The target is bacterial adenylate kinase.

Target sequence: MKIILLGMPGAGKGTQAELIKVNYNIPSISTGAILRDISNTNSDLGVKVQDYLQSGRLVPDEIIIEILVNRISDDDCSDGFLLDGFPRNIDQAEALKKANIDIDFVIFLNIEEQEIIKRIYEIDGSLPVEAVTKAIDSIFSS

Starting binder sequence: SEDDVDPDDIMIDFIIIALAYMAIMQGDEDEGKAMLKKRGLTYKEYEKGLKLMKKSSKEFVRYMKKVRAQ

The two are predicted to dock like this:
Amino acid sequence: MKIILLGMPGAGKGTQAELIKVNYNIPSISTGAILRDISNTNSDLGVKVQDYLQSGRLVPDEIIIEILVNRISDDDCSDGFLLDGFPRNIDQAEALKKANIDIDFVIFLNIEEQEIIKRIYEIDGSLPVEAVTKAIDSIFSS
Amino acid sequence: SEDDVDPDDIMIDFIIIALAYMAIMQGDEDEGKAMLKKRGLTYKEYEKGLKLMKKSSKEFVRYMKKVRAQ
Repeated sequence: MKIILLGMPGAGKGTQAELIKVNYNIPSISTGAILRDISNTNSDLGVKVQDYLQSGRLVPDEIIIEILVNRISDDDCSDGFLLDGFPRNIDQAEALKKANIDIDFVIFLNIEEQEIIKRIYEIDGSLPVEAVTKAIDSIFSS
Repeated sequence: SEDDVDPDDIMIDFIIIALAYMAIMQGDEDEGKAMLKKRGLTYKEYEKGLKLMKKSSKEFVRYMKKVRAQ
């Protein structure tokens, strides 16, 4: 089961990733964590990544894709995987097709804007102070 | 035809709309709109796609197939 999990900070993405990992017995794959881990190896790819990280340069998307393809080929991914934090841009997203990475589910964990709006009321601030205060008090009494 | 639309393109459209939404909501509106433009999605198509993502993945797929078939 091959999953992409998308969501803003604070959307509960980490909690859901852990539940998916445990419930389906698949690894959660973070490209940031992989970059750090491989930069500590003596492999040709590890040396390249270390050079980028030491110089403060962004790792090119093609190197990130190569690292990801190598990681998802590991034995612990035989029943699937969860990608957390990838893709981050249009070039990475389009690379899924180009690199022939099969994905079964894309899950967008979104904060409910309607619930946020229900808790934030629009009050016309150009009204007299007394009218604004009364409108606010009415919201708190409901 | 809608039947000839590559399912991978619809998946990528879903991802790009989600990435653009997240950028816009984090105050990076120019970045989000640039992603949409590079993907060839109008702001109207983004807004409708986003609404359908919140309702039903099936409705999203049906809509995006129409967008890509044109």

All structures and outcomes here are computed, so any change in binding is a prediction and not a measurement.

## Round 1: I16K/M22I/Q26Y

The I16K/M22I/Q26Y variant is one to drop, with far worse predicted binding than the starting design. In the binder's first helix, Ile16 rests on the target's Ile90, Met22 lies against Gly7, Met8 and Phe108, and Gln26 grazes Met8 and Pro9. The variant has no reliable modelled pose. Putting a charge against Ile90 could be costly, as could replacing flexible methionine with branched isoleucine.

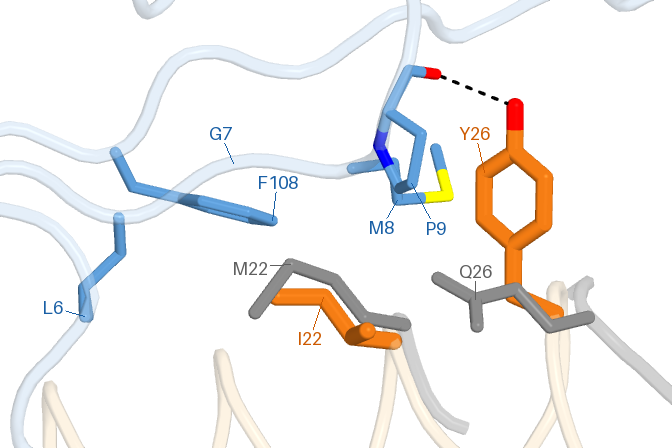
M22I and Q26Y near the target's Gly7, Met8, Pro9 and Phe108, with old side chains in gray, new ones in orange and target residues in blue. The close-ups each come from a single predicted structure, whose polar contacts are dashed; the text goes by what most predictions agree on, which may be fewer bonds.

## Round 2: I12W/K54Y

I12W/K54Y leaves the binder far weaker in the prediction. Ile12, in the first helix, fits against the target's Ala93, Glu94 and Lys97, and tryptophan trades Glu94 for Leu96. In the third helix, Tyr54 gains contact with the target's Glu113 and a backbone hydrogen bond to Glu115. But the pose shifts, separating the binder's Asp6 from the target's Lys97 and bringing the binder's Arg39 near that like charge. The bulky tryptophan may be levering the helix out of place.

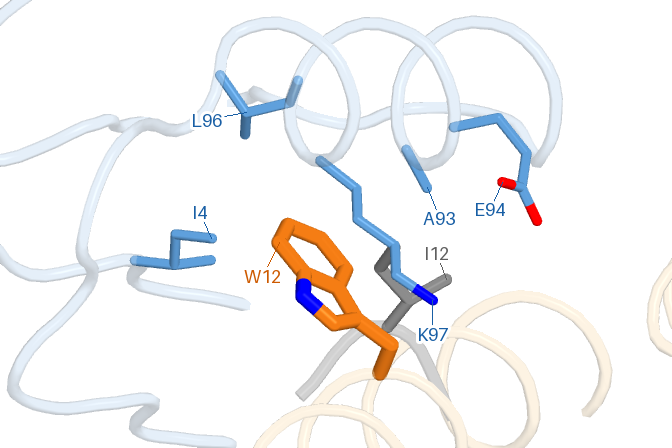
I12W beside the target's Ala93, Glu94, Leu96 and Lys97.

## Round 3: D6N/D9P/K54G

From what the model says, D6N/D9P/K54G likely diminishes binding sharply. The binder's Asp6, in the opening loop, and Asp9, early in the first helix, both form salt bridges with the target's Lys97. Both charges disappear, and no convincing complex emerges. Proline and glycine can also destabilize helices, so the damage could be structural as well as electrostatic.

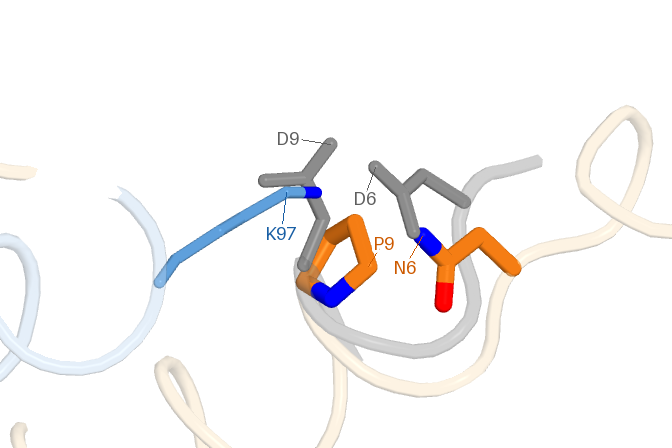
D6N and D9P near the target's Lys97.

## Round 4: I12M/R39K

With I12M/R39K in place, the binder is predicted to fall far short of the current lead, still the starting design. Met12 keeps the target's Ala93 and Glu94 but loses Lys97. In the second helix, Lys39 retains arginine's contact with the target's Ile90, though not its salt bridge to Glu94. Contacts also shift elsewhere, with the binder's Ile15 leaving the target's Pro87, suggesting that even conservative substitutions can reseat the first helix.

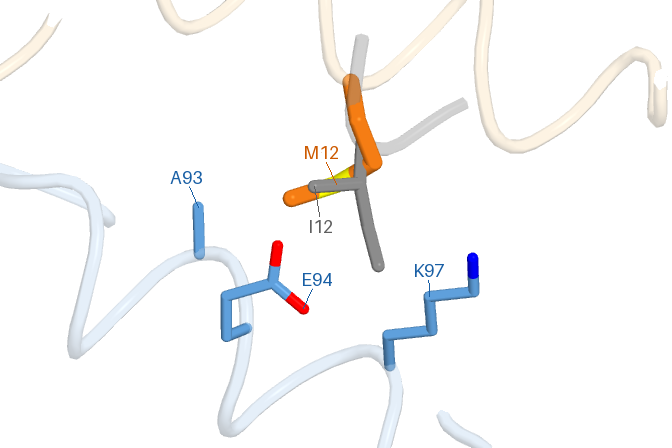
I12M beside the target's Ala93, Glu94 and Lys97.

## Round 5: K38W/M53L

The K38W/M53L variant is set aside, as it is expected to bind far worse. The binder's Lys38, in the second helix, leans on the target's Ile90 and pairs with Asp91, while Met53, in the third, touches Phe108. The variant cannot be placed on the target with confidence. Tryptophan may be too bulky beside Ile90, but its effect cannot be separated from the leucine's.

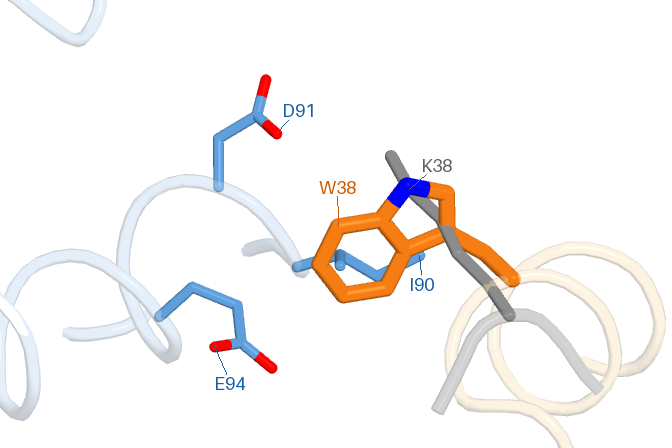
K38W near the target's Ile90, Asp91 and Glu94.

## Round 6: D9P/I15D

D9P/I15D makes for a much weaker binder in the model. The binder's Ile15 sits against a nonpolar patch formed by the target's Leu6, Pro87 and Val106. Aspartate would bury a charge there, which is usually expensive, while proline removes Asp9's salt bridge to the target's Lys97. No dependable binding arrangement is found.

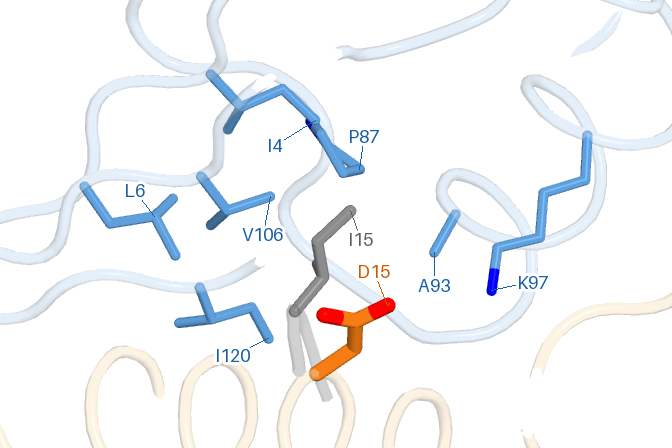
I15D among target residues including Leu6, Pro87 and Val106.

## Round 7: I12L/Q26L/R39M

The model suggests that I12L/Q26L/R39M greatly reduces binding. Leu26 makes fuller contact with the target's Met8 and Pro9, and Met39 keeps Ile90 while giving up the Glu94 salt bridge. Leu12, however, loses the target's Lys97, and the binder's Ile15 again comes away from Pro87. Since leucine and isoleucine are isomers, position 12 may be sensitive to shape as well as hydrophobicity.

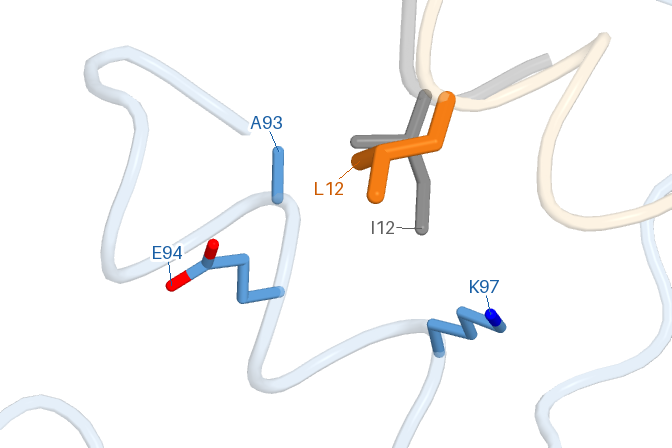
I12L beside the target's Ala93, Glu94 and Lys97.

## Round 8: D6V/R39A

Carrying D6V/R39A, the binder appears in the prediction to trail the current lead badly. Valine cannot make Asp6's salt bridge to the target's Lys97, and alanine offers little to replace Arg39's contact with Ile90 or its pairing with Glu94. The resulting pose is too uncertain to show which loss matters more.

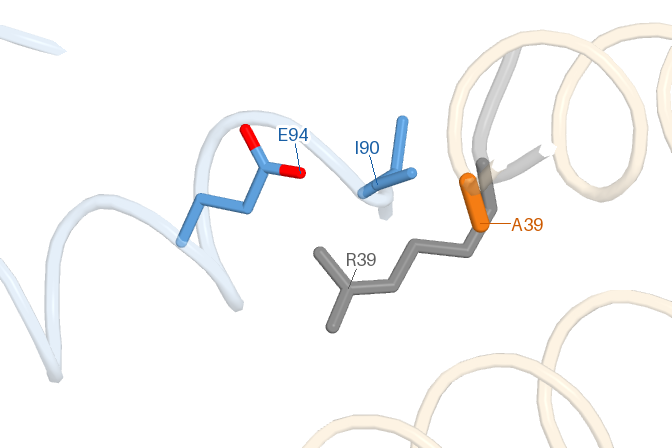
R39A near the target's Ile90 and Glu94.

## Round 9: I12E/Q26R

The I12E/Q26R variant is discarded, with predicted binding far below the current lead's. It has no trustworthy modelled complex. Glutamate at binder position 12 might pair with the target's Lys97, but it would also put a charge against Ala93 and close to the acidic Glu94. Arg26 adds another charge near the target's nonpolar Met8 and Pro9.

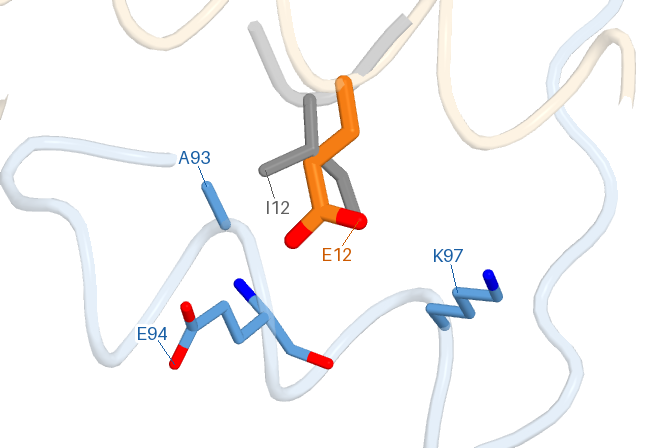
I12E beside the target's Ala93, Glu94 and Lys97.

## Round 10: I12T/Y21M

I12T/Y21M leaves the binder much weaker by prediction. The smaller Thr12 reaches only the target's Ala93. Further along the first helix, Tyr21 spans the target's Phe108 and Asn110, whereas methionine keeps just Phe108. The binder's Met53 also loses touch with Phe108. Thinner packing at both substituted sites is a plausible cause.

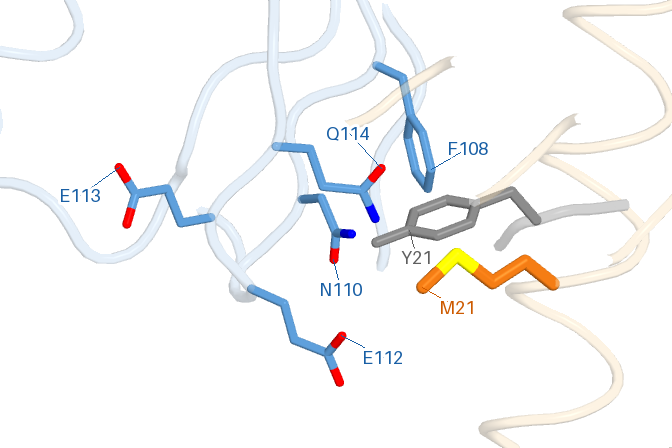
Y21M near the target's Phe108, Asn110 and Glu112.

## Round 11: I12F/I15P/I16T

According to the model, I12F/I15P/I16T likely weakens binding severely. These binder isoleucines form a nonpolar face touching the target's Ala93, Val106 and Ile90, respectively. The substitutions add bulk at 12, put a helix-breaking proline at 15 and make 16 smaller and more polar. Any of these could explain why no clear pose remains.

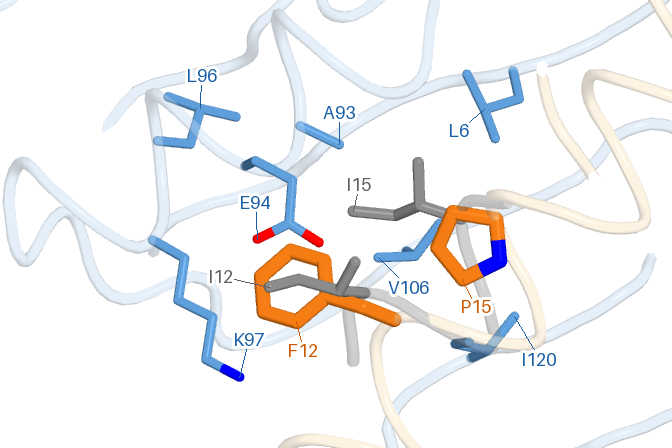
I15P and I12F near the target's Leu6, Ala93, Lys97 and Val106.

## Round 12: D8S/K38S

With D8S/K38S, the binder is expected to underperform the current lead. Ser8, early in the first helix, touches the target's Lys97 just as aspartate does. Ser38 loses the salt bridge to the target's Asp91 and only brushes Ile90. The visible losses are at position 38, perhaps because serine is too short to cover Ile90.

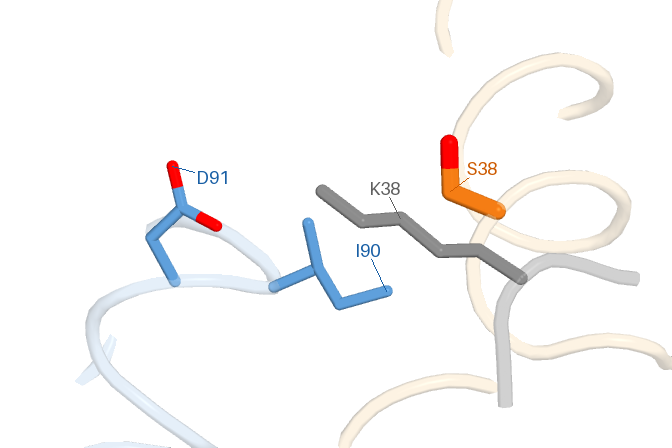
K38S near the target's Ile90 and Asp91.

## Round 13: L19Y/Q26Y/K54N

The L19Y/Q26Y/K54N variant is passed over, since it is predicted to bind worse. The binder's Leu19 lies along the target's Pro87, Arg88 and Asn89. Tyrosine swaps Asn89 for Leu6 and hydrogen-bonds to the Pro87 backbone. Tyr26 settles on the target's Met8, which the binder's Met25 no longer contacts, while Asn54, like the lysine, only skims Asn110. The new rings may displace useful packing, though the contacts give no clear explanation.

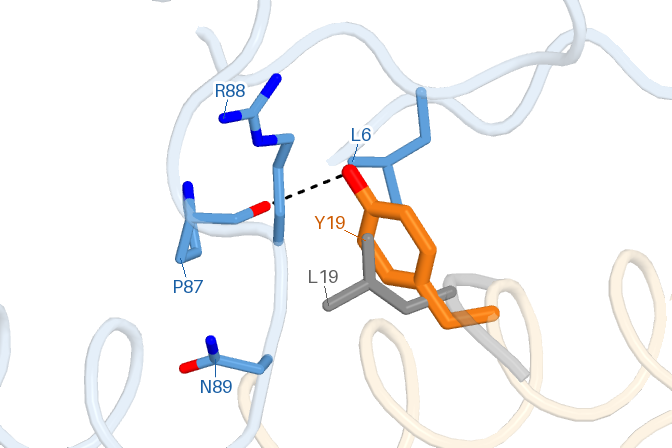
L19Y beside the target's Leu6, Pro87, Arg88 and Asn89.

## Round 14: D8K/R39Y

D8K/R39Y leaves the binder stronger in the prediction, and it becomes the current lead. Lys8 keeps contact with the target's Lys97 and adds a hydrogen bond to Asn100 and a salt bridge to Asp102. The long, positive side chain seems to suit that target loop better than aspartate does.

Tyr39 stays on the target's Ile90, now joined by the binder's Met35, and Gln26 settles against the target's Pro9. The salt bridges to the target's Glu94 and Asp91 both vanish, as does the Met53 contact with Phe108, so none appears essential. Either substitution, or both, could account for the gain.

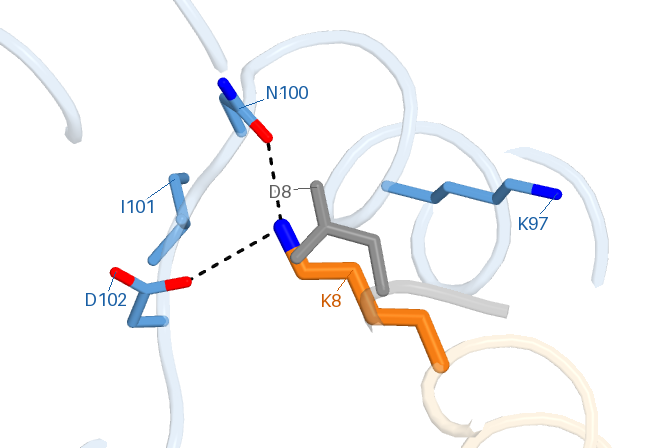
D8K beside the target's Lys97, Asn100 and Asp102.

## Round 15: I12K/A18T

From the model's account, I12K/A18T likely cuts binding drastically relative to the new lead. Lysine at binder position 12 would replace a nonpolar contact with a positive charge beside the target's Lys97. Threonine could crowd the spot where the binder's small Ala18 meets the target's Phe108. The variant finds no credible pose.

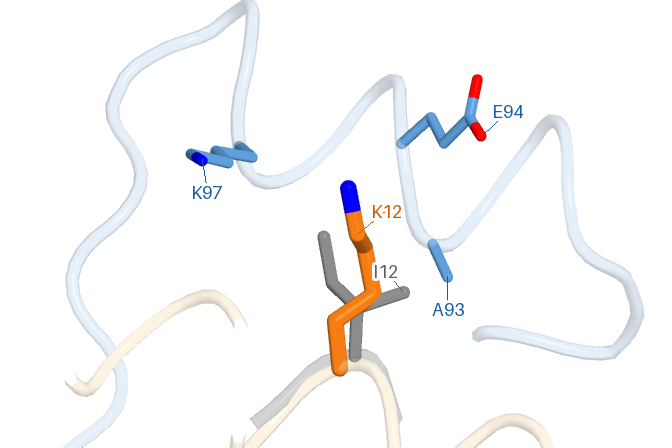
I12K beside the target's Ala93, Glu94 and Lys97.

## Round 16: D6E/Y21L

With D6E/Y21L in place, the binder appears weaker than the current lead in the model. Glu6 keeps the negative charge but loses the salt bridge, hardly meeting the target's Lys97, so length may matter too. In the lead, Tyr21 lies on the target's Phe108 and hydrogen-bonds to Asn110 and Glu112. Leucine has no polar group and retains only Phe108.

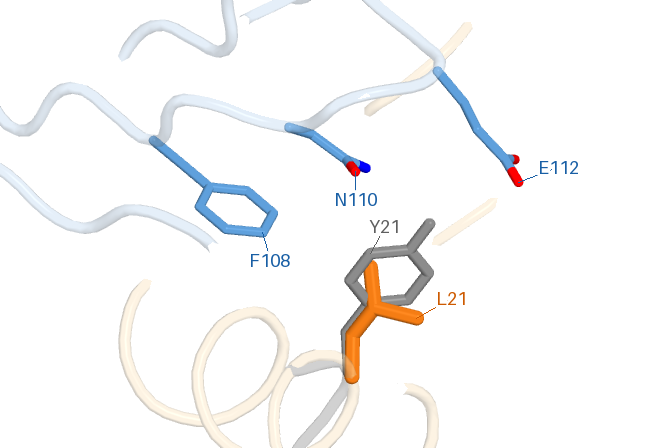
Y21L near the target's Phe108, Asn110 and Glu112.

## Round 17: Q26R/Y39H/K54F

The Q26R/Y39H/K54F variant is dropped, with much poorer computed binding. Arg26 loses the target's Pro9 and finds no stable partner, and His39 makes only glancing contact with Ile90. Lys54, which in the lead touches the target's Glu113 and Glu115, gives way to a phenylalanine that keeps just Glu113. The binder's Lys38 regains its salt bridge to the target's Asp91, apparently too little to offset the lost packing.

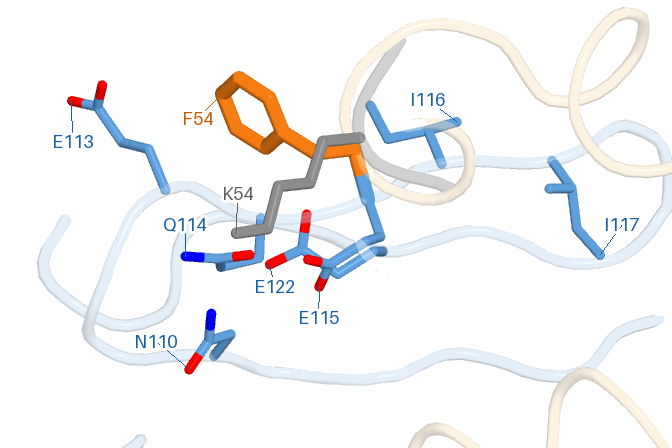
K54F near the target's Glu113, Glu115 and Ile117.

## Round 18: F14L/I15L/K54S

F14L/I15L/K54S yields a stronger predicted binder and takes over as the current lead. Leu14 keeps the target's Val106 but gives up phenylalanine's contacts with Phe108 and Ile120. Leu15 holds Pro87 and Val106 and exchanges Leu6 for Ile4, while Ser54 sits only lightly against the target. Lost contacts do not explain the improvement. The leucines, which favor helices, may simply fit the nonpolar strands more comfortably, but no substitution is tested alone.

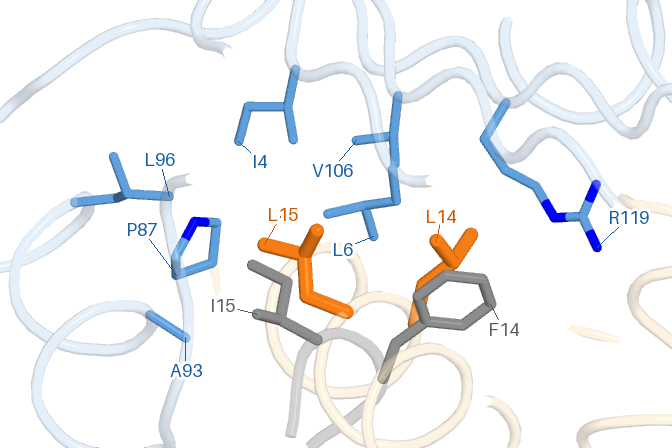
I15L and F14L near the target's Ile4, Leu6, Pro87 and Val106.

## What the target wants

The best design is D8K/F14L/I15L/R39Y/K54S, combining rounds 14 and 18. It has a confidently modelled interface and is predicted to bind far better than the starting design.

Final binder sequence: SEDDVDPKDIMIDLLIIALAYMAIMQGDEDEGKAMLKKYGLTYKEYEKGLKLMSKSSKEFVRYMKKVRAQ

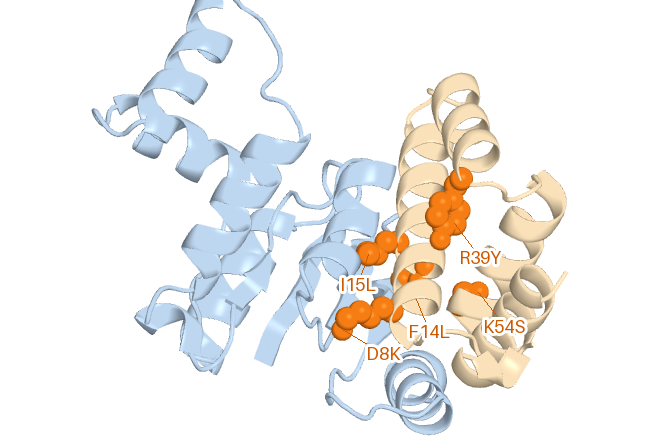
The final complex, with the target in pale blue, the binder in pale orange and side chains that differ from the start as orange spheres.

The predictions favor a largely nonpolar first helix. The binder's Met11, Leu14 and Leu15 gather around the target's Val106, Leu19 follows the Pro87 loop, and Met22 and Met25 cover Met8. Isoleucine looks best kept at binder position 12, against the target's Ala93, Glu94 and Lys97. Every variant replacing it fares far worse, although each carries other substitutions too.

Polar contacts are favored at either end of this face. The binder's Asp6 and Asp9 pair with the target's Lys97, Lys8 reaches Asp102, and Tyr21 offers a ring to Phe108 and a hydrogen bond to Asn110. The target's Ile90 seems to want substantial side chains around it, supplied by the binder's Ile16, Met35, Lys38 and Tyr39, while salt bridges to nearby Asp91 and Glu94 look dispensable.

The predictions argue against charges at binder positions 12, 15 and 16, prolines in the first helix, very short side chains at 38 and 39, and purely nonpolar replacements for Tyr21. Throughout, they seem to reward a well-seated first helix more than extra contacts at the edges.